The starting design was a 64-residue minibinder modelled against a histidine phosphatase family protein from an unclassified Acidocella.

Target sequence: MAVPPVPFWFLRHGETDYNARGLSQGALDISLNENGRAQAEAAAPLLVGRGIVAIYSSPMIRTRETSDILNKALNVPIIYDEELREVIFGGMEGKPLHPWFADWMAGTYTPEGAESFAEITERVRGVLTRLLARPGPILIVAHGGVFRALRGVLGLSLEGLTPNAQPLFCMPDTQGWTITLATLDEAPDRA

Starting binder: DERYRRALRQVEAEIRRFYPGFSLDNAEVEQVSDDHLRLRVYLNGVSQVYNIYVDGDRVYIVYA

The binder's third strand ran past target N19–G22, N35, Q39 and N164, its first helix met target L161 and L181, and its tail reached target R12 and R148. All complexes were modelled, so structures and binding outcomes alike are predictions, not measurements. Each variant was built on, and compared with, the best design so far (the template). Edits always name binder residues.

The first variant was N51F/Y63A. N51 had hydrogen-bonded to the target backbone at N19 and A20, while Y63 lay against target R12, G144, R148 and T162. On this prediction, the pair would make binding about the same. F51 rested on target A20–G22, and A63 bonded to target R12 through its backbone. The binder shifted, and new contacts with target E15 and H98 may have offset the losses.

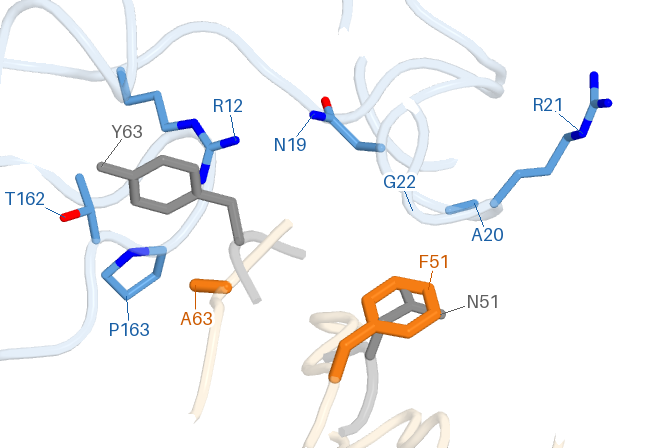
N51F/Y63A near target R12, N19–G22 and T162, with old side chains gray, new ones orange and target residues blue. The close-ups each come from a single predicted structure, whose polar contacts are dashed; only those that persist from model to model count as bonds in the text.

V49F/Y63W enlarged both the valine on target A20 and the tail tyrosine. By the model's reckoning, this was a weaker binder than the template. F49 reached target E15, but W63 lost target R148 and T162, suggesting that the larger ring fitted less well.

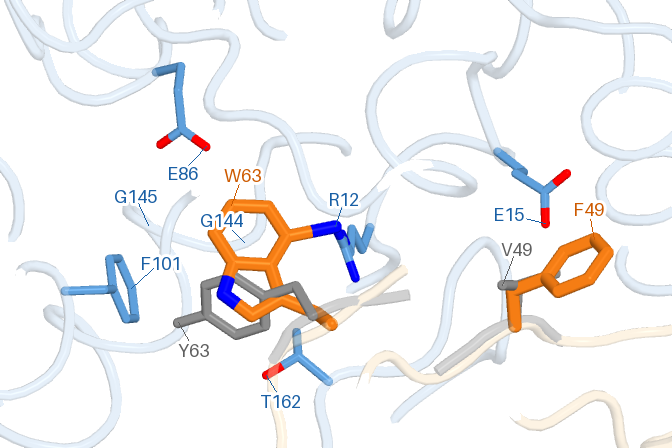
V49F/Y63W near target R12, E15, G144 and T162.

V46L/Y53F altered residues resting on target Q39 and H98, respectively. Predicted binding went down sharply. L46 moved to target A38 and A42, F53 stayed on target H98, and binder N51 lost its bond to target A20. These modest changes did not clearly explain so large a drop.

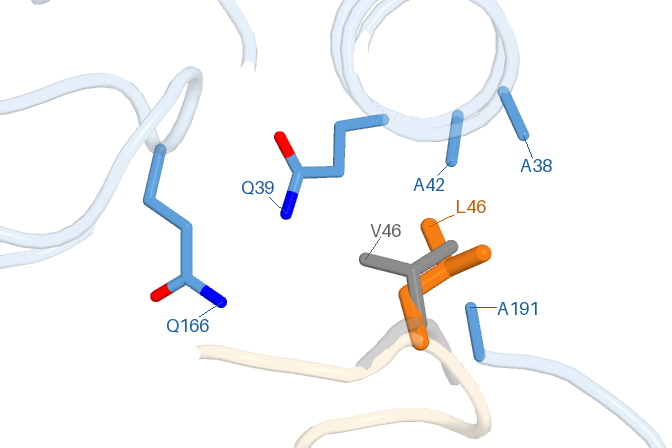
V46L near target A38, Q39 and A42.

In R38E/Y53N/Y63T/A64S, R38 had bonded to the backbone of target A20, Y53 had met target H98, Y63 had anchored the tail, and A64 had grazed target R12 and N19. The computed verdict was reduced binding. T63 and S64 bonded to target R148 and R12, respectively, but probably could not make up for the lost tyrosine ring and arginine hydrogen bond.

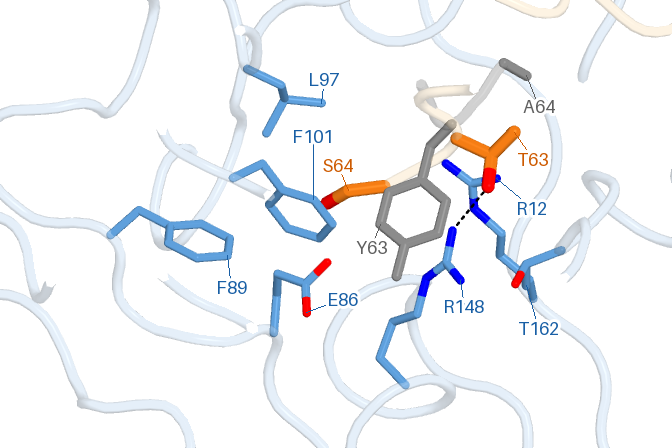
Y63T/A64S near target R12, L97 and R148.

V46I/S47V/Q48M/Y63A combined loss of the tail ring with changes to the stretch holding target Q39, N35, P163 and N164. The model suggested that this left affinity far lower than before. No reliable pose emerged, though removing the polar side chains that bonded to target N35 and N164 plausibly contributed.

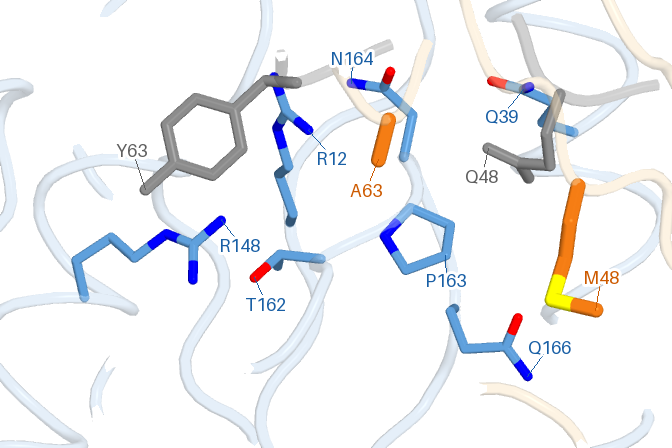
Q48M/Y63A near target R12, R148, P163 and N164.

V49Y/Y60H/Y63R replaced the contacts to target A20, H98 and the R12/R148 site, respectively. Computed against the template, the outcome was negative for binding. Y49 reached target E15, binder R38 lost its bond to target A20, and R63 only skimmed the surface. A site lined with arginines probably disfavors another positive charge.

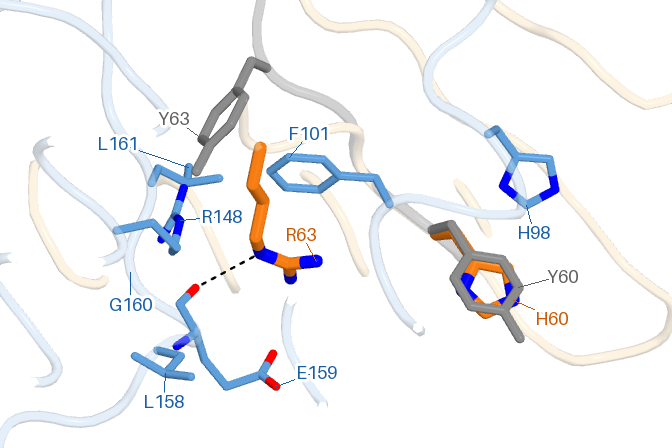
Y60H/Y63R near target H98, F101, R148 and L161.

Y50R/N51Y changed a ring lying on target L161 and the amide bonded to target N19 and A20. On this prediction, binding would be weaker. Y51 retained only the bond to A20. R50 bonded to the backbone of target T162 but sat near target R12, likely trading hydrophobic contact for repulsion.

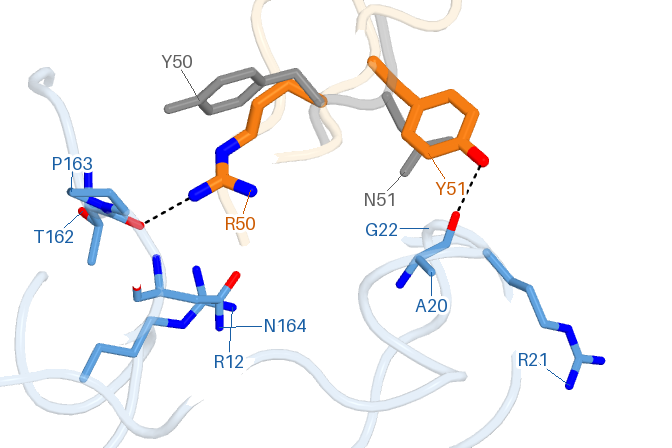
Y50R/N51Y near target R12, A20–G22 and T162.

E14N/Y53L/Y60S altered a marginal contact with target L161 and both tyrosines on target H98. The model reckoned this variant a weaker binder than the template. N14 settled against target L161 and L53 stayed on H98, but S60 made no steady contact, perhaps leaving the histidine less well covered.

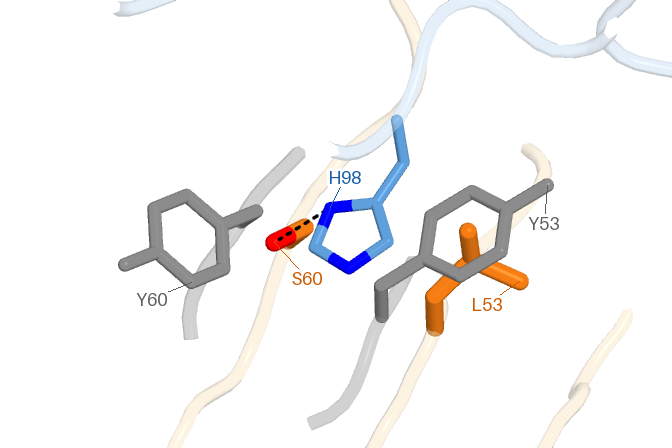
Y53L/Y60S near target H98.

In R17E/H36W/Y53Q, only Y53 had held a steady contact, with target H98. Predicted binding went up, and the variant became the template. W36 lay against target H98, Q53 bonded to the backbone of target P99, and E17 stayed clear. Binder R38 gained a bond to target R21, and binder R40 a salt bridge to target E15. A better grip on the H98 loop was a plausible cause, although no edit was tested alone.

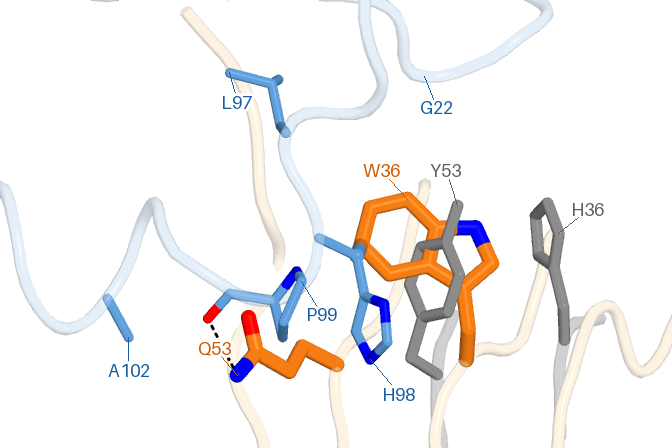
H36W/Y53Q near target H98 and P99.

In D35N/Q48R/A64Y, D35 had bonded to target H98, Q48 to the backbone of target N164, and A64 to target R12 while nestling against target F89, L97 and F101. The computed verdict was greatly reduced binding. Binder N35 and W36 both left target H98, and R48 lost the bond to target N164. The bulkier Y64 may have displaced the binder.

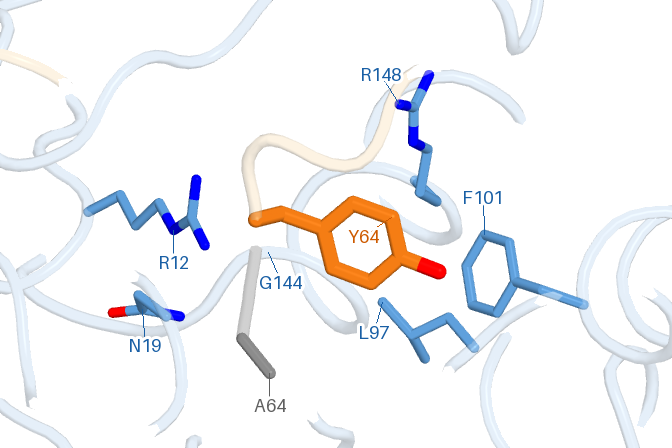
A64Y near target R12, N19, L97 and F101, with the old binder laid onto the new pose.

In E14Q/S33E/N44R/V62L, E14 had brushed target E159 and L161, S33 and N44 had lacked steady contacts, and V62 had touched target L97 and F101. The model put affinity higher than before, and all four edits were kept. L62 also reached target H98, and the backbone of binder Y63 bonded to target R148; the other new residues made little or no contact. A snugger tail may have helped, as may removing a negative charge near target E159.

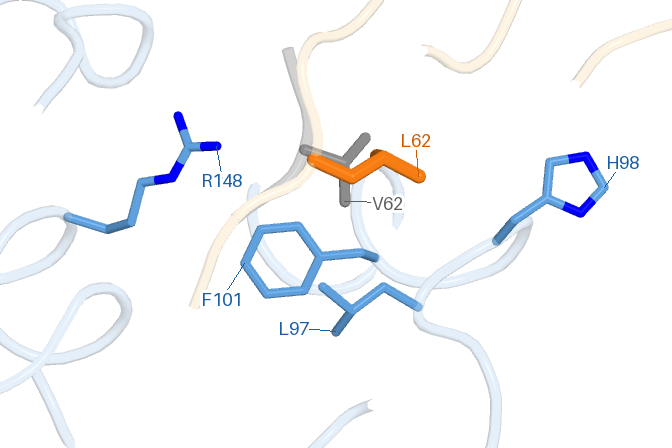
V62L near target L97, H98, F101 and R148.

Q14V/R38H changed a light contact with target L161 and the arginine bonded to the backbone of target A20 and R21. The computed outcome was roughly flat for binding, so the template stood. H38 touched target R21 without those bonds, a loss perhaps balanced by V14 settling on target L161.

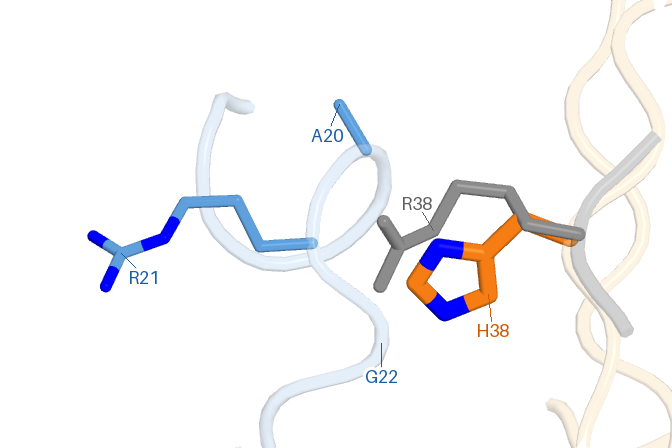
R38H near target A20, R21 and G22.

F18L/V49A shrank a ring on target L161, P163 and L168 and the valine on target A20. On this prediction, the pair would make binding stronger, and it entered the template. L18 exchanged target L168 for L181, while A49 stayed on target A20. Binder Q48 and N51 gained bonds to target N164 and A20, respectively, suggesting that smaller side chains let the strand seat better.

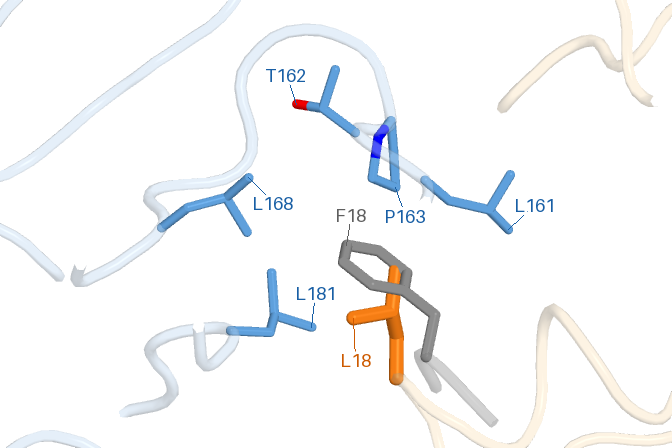
F18L near target L161, P163, L168 and L181.

Y19W/S47Y/Q53W replaced side chains hydrogen-bonded to target Q166, N35 and P99, respectively. By the model's reckoning, the variant bound more weakly than the template. Those bonds vanished, although Y47 kept its backbone bonds, and the salt bridge to target E15 also broke. Added ring surface apparently could not replace well-placed polar groups.

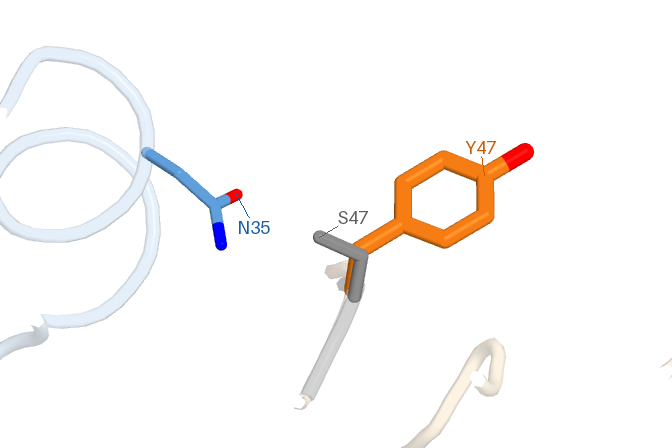
S47Y near target N35.

R38Q/I61V shortened the arginine on target A20 and R21 and an isoleucine on target L161. Predicted binding stayed about level, and neither edit was kept. Q38 still bonded to target A20, and V61 preserved the contact with target L161 and a backbone bond to target R148, which may explain the tolerance.

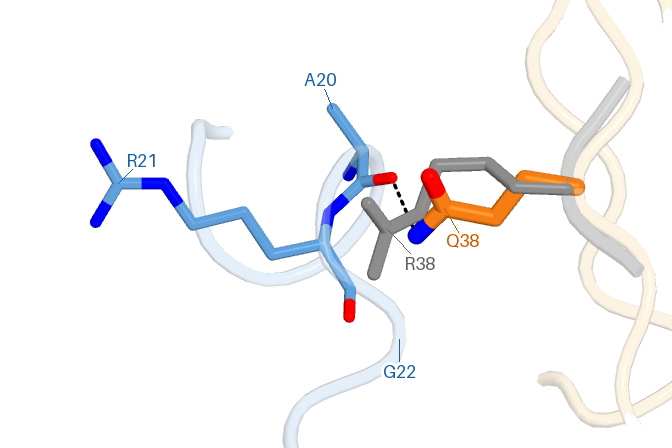
R38Q near target A20, R21 and G22.

The best design carried E14Q/R17E/F18L/S33E/H36W/N44R/V49A/Y53Q/V62L. It had a confidently modelled interface and was predicted to bind far better than the start.

Final binder: DERYRRALRQVEAQIRELYPGFSLDNAEVEQVEDDWLRLRVYLRGVSQAYNIQVDGDRVYILYA

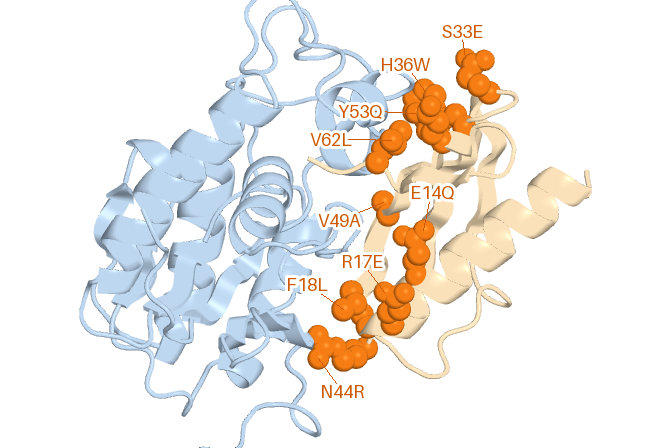
The final complex, with the target pale blue, the binder pale orange and side chains that differ from the start as orange spheres.

The predictions favored a closely seated third strand, with binder S47 and Q48 bonding to target N35 and N164 and a small residue at 49. Around the target's L97–F101 loop, they favored binder D35, W36, Q53 and L62. Target L161, P163 and L181 suited hydrophobic partners such as binder L18, with binder Y19 adding a bond to target Q166. Tyrosine remained the preferred residue at binder position 63, although one shifted pose managed without it, and position 38 tolerated histidine or glutamine. Since edits were always combined, these preferences remain inferences. The predictions argued against positive charge near target R12 and R148, bulky rings at binder positions 47, 49 and 64, and giving up the hydrogen-bonding side chains at 47 and 48.